Designing a nanobody against CcgAII

The target is the CcgAII protein from Enterobacterales.

Target sequence: MCEYHDYEIINKYRNIFSELSKTEQSRCGCVYEMYQRNLSTAIDGYLSELTQEDKRKVIQLARAEFDYISPEEITEAIRQNQEDGYCSHGLDPNCCPLGCGDI

Starting nanobody, numbered sequentially rather than by an antibody scheme: QVQLVETGGGSVQAGDSLTLSCAASERVLSKLNIGWYRQVPGKEREPVAALSSTGSFRNYADSVEGRFTISRDNAKNTMYLRMSSLKPEDTAVYYCAAYYPDPRRPRKYYWGQGTQVTVSS

Predicted complex (target, then binder):
Amino acid sequence: MCEYHDYEIINKYRNIFSELSKTEQSRCGCVYEMYQRNLSTAIDGYLSELTQEDKRKVIQLARAEFDYISPEEITEAIRQNQEDGYCSHGLDPNCCPLGCGDI
Amino acid sequence: QVQLVETGGGSVQAGDSLTLSCAASERVLSKLNIGWYRQVPGKEREPVAALSSTGSFRNYADSVEGRFTISRDNAKNTMYLRMSSLKPEDTAVYYCAAYYPDPRRPRKYYWGQGTQVTVSS
């Protein structure tokens, strides 16, 4: 395994994900859960182009620095929020800026 | 359980600055997403500012953008809201909030008791 290759891959995707993060922050207001979901979905698009070995490393970066969650984790989080009385956006229904507290 | 206590509220004139503080009872603030909310009597509590545990997400309501700054000091286990260029419409009870970023955990919000900010024209 080439250590220089690993360094190059991680830096490339750190730069890409940093720009994605800036874009998603401009779109989500103060709603962190929408940011996390939208950014993670955008990251998934880049993960599909990687070999299994590189994908594993890039996922580790995404989780550590960009709050990445998988599609399966998103689905589970939505299910758990409903059980706990939170809206599908993961917020207290009374404080959800999308109006979920009227349900 | 994390308990949050706000301080720093008060009465000021339009154009003044004010900094709110929120101390956590547990030394876990670096692991939490944090935010500030405000509520005018008779209206819904609204988000003002949010900062994720990693720092990857930092955002503000449009009405306060460029005037307010959220921050945290992990050594003091305290979060802050620095408010400048205050306007009468910023008058509200301000609440600090925190929750764990892990989506596999319940999104339980820990709330402070609130601190009044009053801005006179």

All structures and binding outcomes here are computed predictions, not laboratory measurements.

Trial 1 mutates binder Thr54 to Ser in CDR2, where the threonine rests against target Asp67 and hydrogen bonds to it. Predicted binding is unchanged, so the starting design remains the parent, the best design so far. Serine keeps the hydrogen bond, suggesting that the threonine methyl group adds little here.

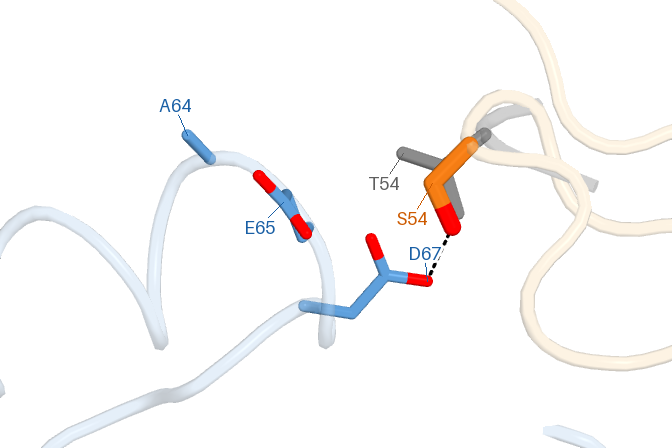
Thr54 to Ser, with the old side chain gray, the new one orange, and target Ala64, Glu65 and Asp67 blue. Only one of the repeated predictions is pictured each time, with dashes for its possible hydrogen bonds; some don't hold up in repeat predictions, and the text doesn't count them.

Trial 2 changes Arg107 to Val in CDR3. The arginine forms a salt bridge with target Glu33, touches Gly90 and bonds through its backbone to Tyr86. Predicted affinity falls. No reliable pose emerges, but a short, branched valine probably cannot span this surface as arginine does.

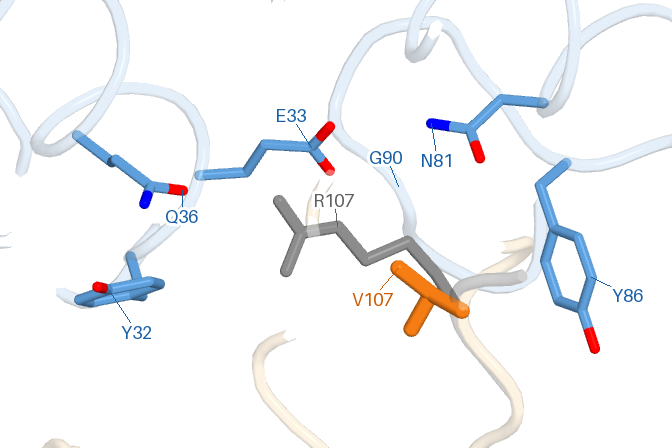
Arg107 to Val, with target Glu33, Tyr86 and Gly90.

Trial 3 tests Arg58 to Phe, at a CDR2 residue whose backbone hydrogen bonds to target Gln25. Predicted binding is reduced, and the binder's placement becomes uncertain. Phenylalanine could offer the same backbone bond, so the contacts do not explain the loss.

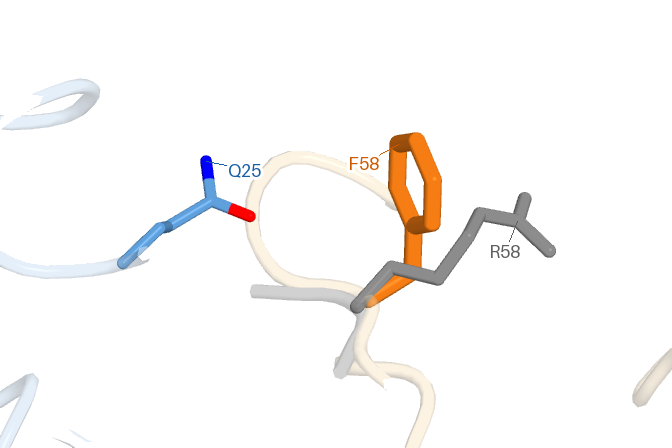
Arg58 to Phe, with target Gln25.

In trial 4, the mutation is Tyr109 to Lys in CDR3, replacing a ring that lies against target Leu91. Predicted affinity holds about level, and the parent stays. The lysine only grazes target Glu33. Binder Arg107 loses its salt bridge to that residue, while binder Ser52 gains a hydrogen bond to target Asp67. These changes may offset each other, or the ring may simply matter little.

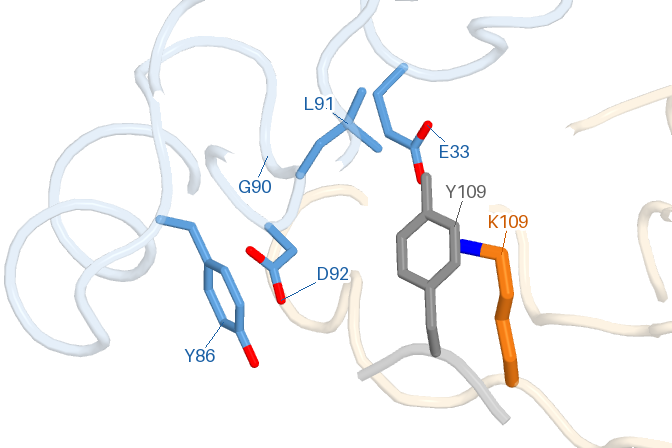
Tyr109 to Lys, with target Glu33 and Leu91.

Trial 5 changes Tyr99 to His in CDR3, where the tyrosine packs against target Tyr32. Predicted binding is essentially unchanged, and the mutation is not kept. Histidine brushes target Tyr32 and Glu33, binder Tyr109 gains a hydrogen bond to Glu33, and binder Arg107 leaves target Gly90. The original ring packing appears replaceable.

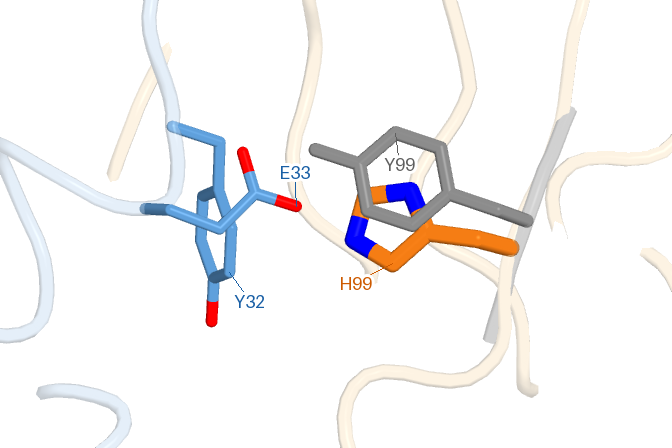
Tyr99 to His, with target Tyr32 and Glu33.

Trial 6 pairs Asn59 to Asp with Tyr99 to Ile. In CDR2, Asn59 hydrogen bonds to the backbone of target Gln25 and Gly29, while binder Tyr99 meets target Tyr32. Predicted affinity falls, with no dependable pose. Aspartate cannot donate hydrogen bonds as the asparagine amide does, which may matter, though either mutation could be responsible.

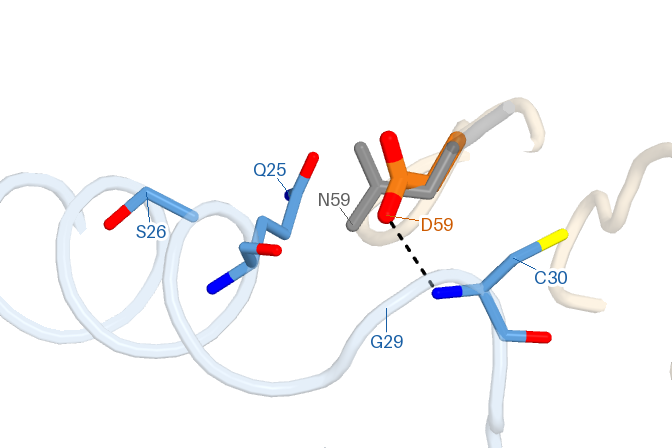
Asn59 to Asp, with target Gln25 and Gly29.

Trial 7 combines Ser52 to Ile in CDR2 with Pro106 to Phe and Tyr109 to Gly in CDR3. The serine contacts target Tyr32, the proline skims Asp84 and the tyrosine leans on Leu91. Predicted binding is greatly reduced, and the complex cannot be modelled with confidence. Crowding near target Tyr32 or a looser CDR3 is plausible, but the effects cannot be separated.

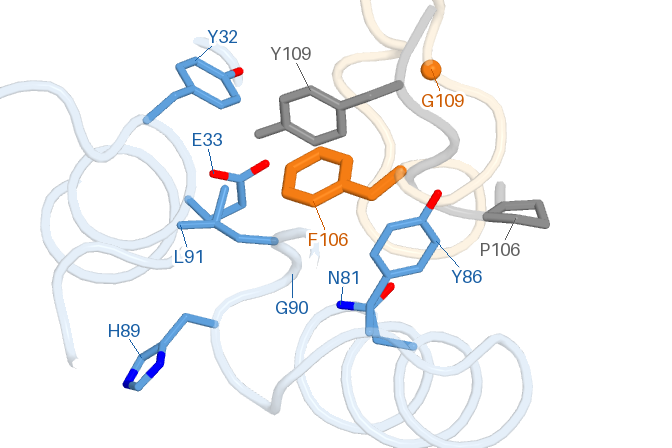
Pro106 to Phe and Tyr109 to Gly, laid onto the parent's pose, with target Tyr86, Gly90 and Leu91.

Trial 8 mutates binder Tyr109 to Pro, again removing the ring beside target Leu91. Predicted affinity stays about the same, and the parent is retained. Proline makes no lasting target contact, while binder Arg104 gains packing against target Glu76. As with lysine, the Leu91 contact looks dispensable.

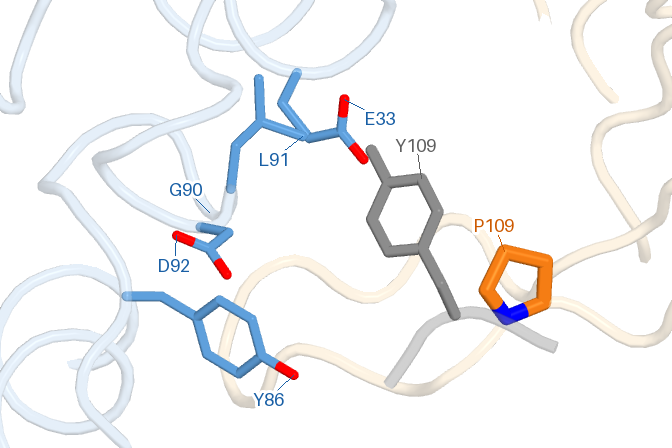
Tyr109 to Pro, with target Gly90, Leu91 and Asp92.

Trial 9 changes Pro101 to Leu, at a CDR3 position in faint contact with target Tyr32 and Gln36. The mutation reduces predicted binding and leaves no trustworthy pose. Such light contacts explain little, so the proline may instead help shape the loop.

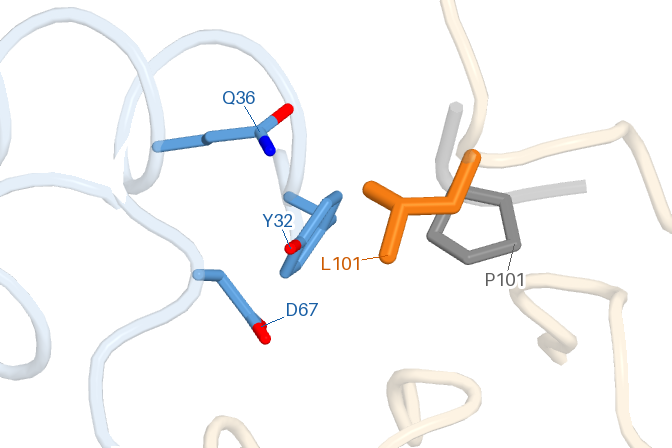
Pro101 to Leu, with target Tyr32 and Gln36.

Trial 10 alters CDR2 with Ser53 to Pro, Phe57 to Trp and Arg58 to Thr. The serine has no stable contact, the phenylalanine sits among target Gln25, Cys30, Tyr32 and Tyr35, and the arginine backbone bonds to Gln25. Predicted affinity rises sharply, and this variant becomes the parent.

Tryptophan preserves the aromatic packing and adds a hydrogen bond to the backbone of target Gly29, which a phenyl ring cannot donate. Threonine keeps the backbone bond, and proline lightly meets target Tyr32 and Asp67. Binder Ser52 and Thr54 gain hydrogen bonds to target Asp67, although binder Pro47 loses contact with target Cys30 and some bonding to target Gln25 is lost. A larger ring and a stiffer loop may seat CDR2 better, but no single mutation can be credited.

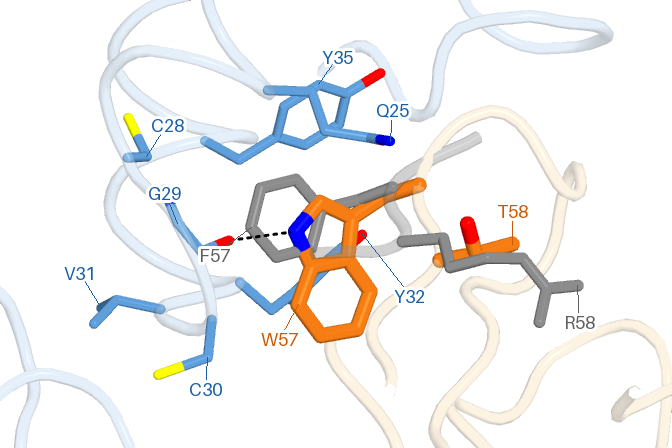
Phe57 to Trp and Arg58 to Thr, with target Gln25, Gly29, Cys30, Tyr32 and Tyr35.

Trial 11 mutates Arg104 to Ile in CDR3. The arginine lies against target Glu73 and Glu76, forming a salt bridge with the former. Predicted binding is improved, and the mutation is carried forward. Isoleucine settles further along the target helix, against Ala77, Ile78 and Asn81. Covering this largely nonpolar patch is probably worth more than a salt bridge that competes with water.

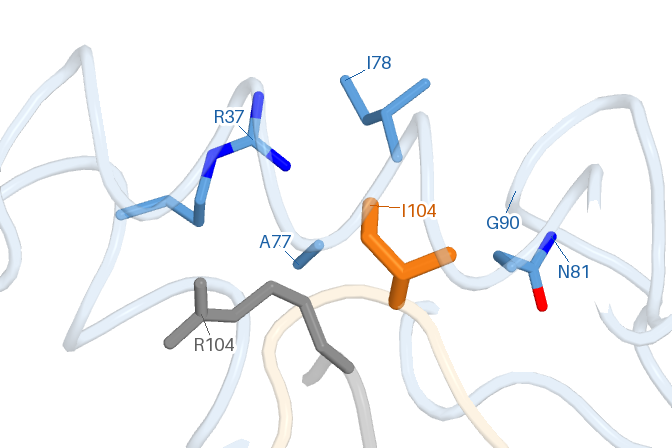
Arg104 to Ile, with the old binder laid onto the new pose beside target Ala77, Ile78 and Asn81.

Trial 12 tests Ser56 to Arg in CDR2. The serine hydrogen bonds to target Tyr35 and Asp67, touches Phe66, and makes backbone bonds that include Ser21. Predicted affinity falls. Arginine reaches target Ser18 and forms a salt bridge with Glu65, but the serine's hydrogen bonds disappear, and binder Thr54 loses its packing against target Ala64 and its backbone bond to Asp67. The long side chain seems to disrupt a close-fitting polar network.

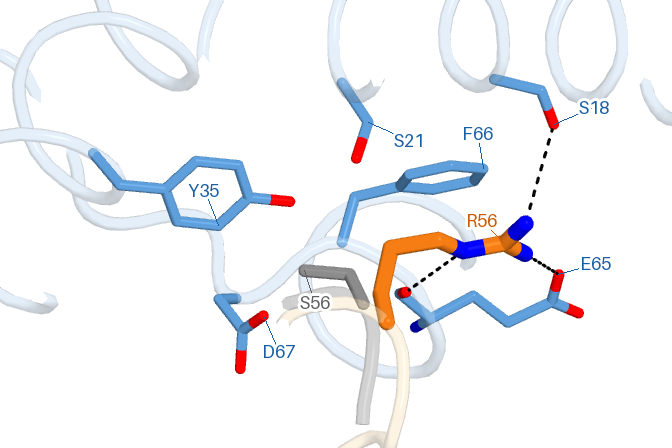
Ser56 to Arg, with target Ser18, Tyr35, Glu65 and Asp67.

Trial 13 joins Ser56 to Glu with Pro106 to Glu. The serine holds the network just described, and the proline now rests on target Tyr86. Predicted binding is strongly reduced, with no convincing pose. Glutamate at binder position 56 could be too long and be repelled by target Glu65 and Asp67, though losing the proline may also contribute.

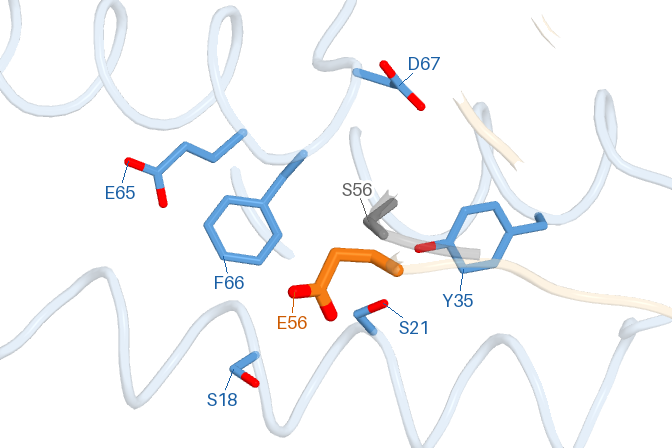
Ser56 to Glu, with target Tyr35, Glu65 and Asp67.

Trial 14 combines Ser30 to Glu in CDR1 with Tyr99 to Arg. The serine has no persistent target contact, while the tyrosine in this parent hydrogen bonds to target Glu33. Predicted affinity rises, and both mutations enter the parent. Binder Arg99 takes over the Glu33 salt bridge from Arg107, and binder Pro103 and Arg105 gain hydrogen bonds to target Arg37 and Asn81, respectively. Binder Glu30 finds no steady partner, making the arginine the likelier cause, although it is not tested alone.

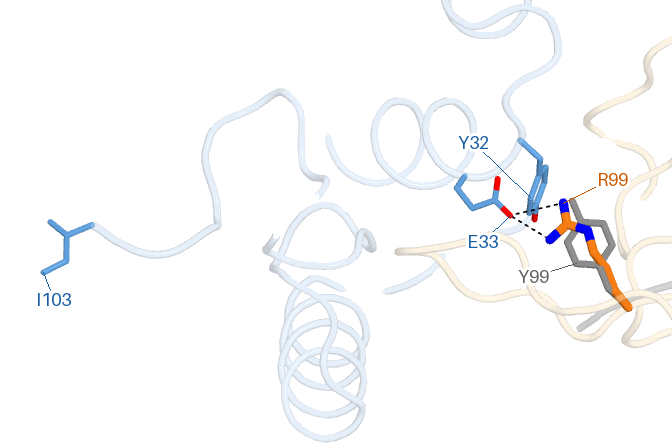
Tyr99 to Arg, with target Tyr32 and Glu33.

Trial 15 changes Asn33 to Met in CDR1 and Asp102 to Thr in CDR3. The asparagine contacts target Tyr32, and the aspartate grazes Glu33, Ala77 and Asn81. Predicted binding is about unchanged, so the parent stands. The new residues make similar contacts, but the pose shifts and binder Pro103 trades target Arg37 and Ile69 for Glu76 and Gln80, apparently an even exchange.

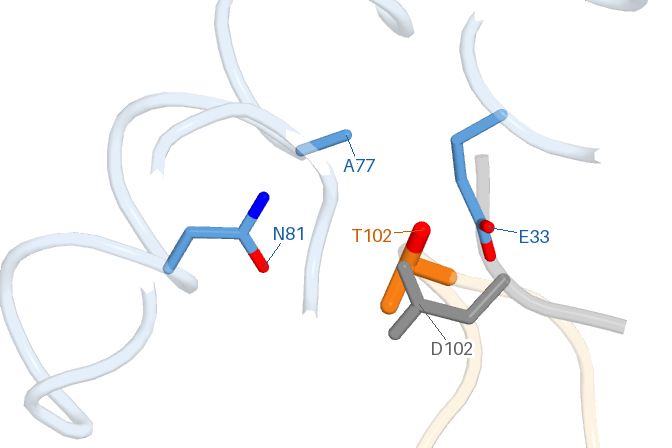
Asp102 to Thr, with target Glu33, Ala77 and Asn81.

Trial 16 mutates binder Trp57 to Met. The tryptophan nestles among target Gln25, Cys30, Tyr32 and Tyr35 and bonds to the Gly29 backbone. Predicted affinity falls steeply, and no reliable pose remains. Flexible methionine has neither a broad ring nor a side-chain hydrogen bond donor, which likely explains the loss.

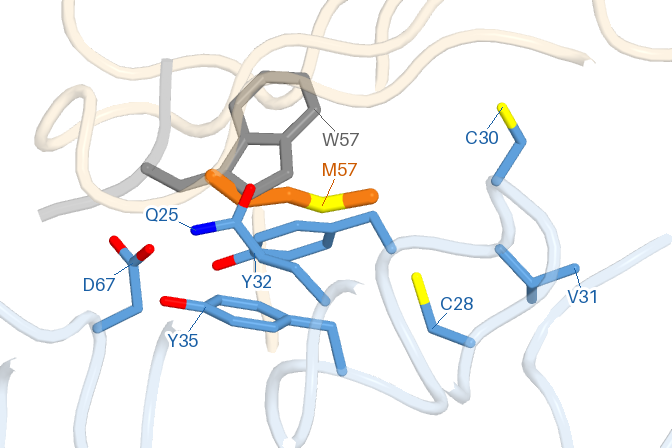
Trp57 to Met, with target Gln25, Cys30, Tyr32 and Tyr35.

Trial 17 brings together Ser56 to Arg, Arg99 to Tyr and Ile104 to Leu. On the target, the serine bonds to Ser21, Tyr35 and Asp67, the arginine pairs with Glu33, and the isoleucine covers Ala77, Ile78 and Asn81. Predicted binding is reduced. In a shifted pose, binder Arg56 bonds to the target Glu65 backbone in place of the serine's partners, the tyrosine offers target Glu33 only a hydrogen bond, and the leucine lies on target Glu73, Glu76 and Ala77. Arg56 is unfavorable alone and probably contributes, while the shares of the others are unknown.

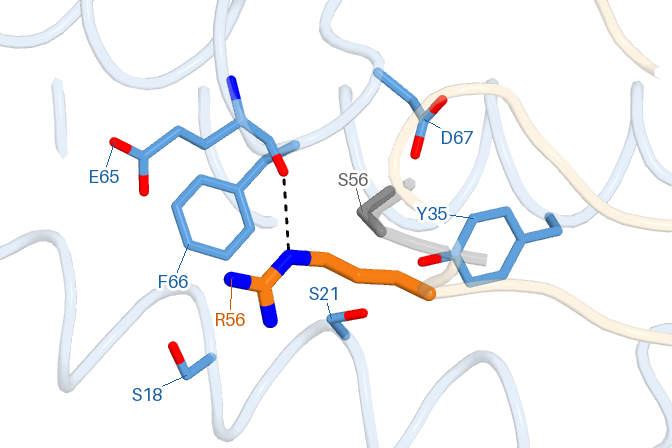
Ser56 to Arg, with target Ser21, Tyr35, Glu65 and Phe66.

The best design is the parent from trial 14, carrying Ser30 to Glu, Ser53 to Pro, Phe57 to Trp, Arg58 to Thr, Tyr99 to Arg and Arg104 to Ile. Its predicted binding is greatly improved over the start, and its interface is modelled with moderate confidence.

Final sequence: QVQLVETGGGSVQAGDSLTLSCAASERVLEKLNIGWYRQVPGKEREPVAALSPTGSWTNYADSVEGRFTISRDNAKNTMYLRMSSLKPEDTAVYYCAARYPDPIRPRKYYWGQGTQVTVSS

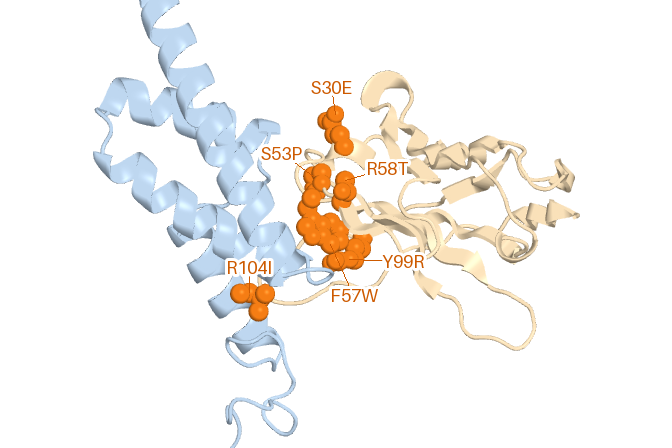
The final complex, with the target pale blue, the binder pale orange and side chains that differ from the start as orange spheres.

Against this target, the predictions favor a CDR2 with a large aromatic residue at position 57, best of those tried being tryptophan, which packs against target Tyr32 and Tyr35 and bonds to the Gly29 backbone. Around it they favor small hydroxyl side chains at binder positions 52, 54 and 56, facing target Asp67. In CDR3, they favor a branched nonpolar isoleucine at 104 against target Ala77 and Ile78, and probably a positive charge at 99 opposite target Glu33. Binder position 109 appears tolerant. The predictions argue against long, charged residues at binder position 56, losing the ring at 57, phenylalanine at 58, leucine in place of Pro101 and valine in place of Arg107.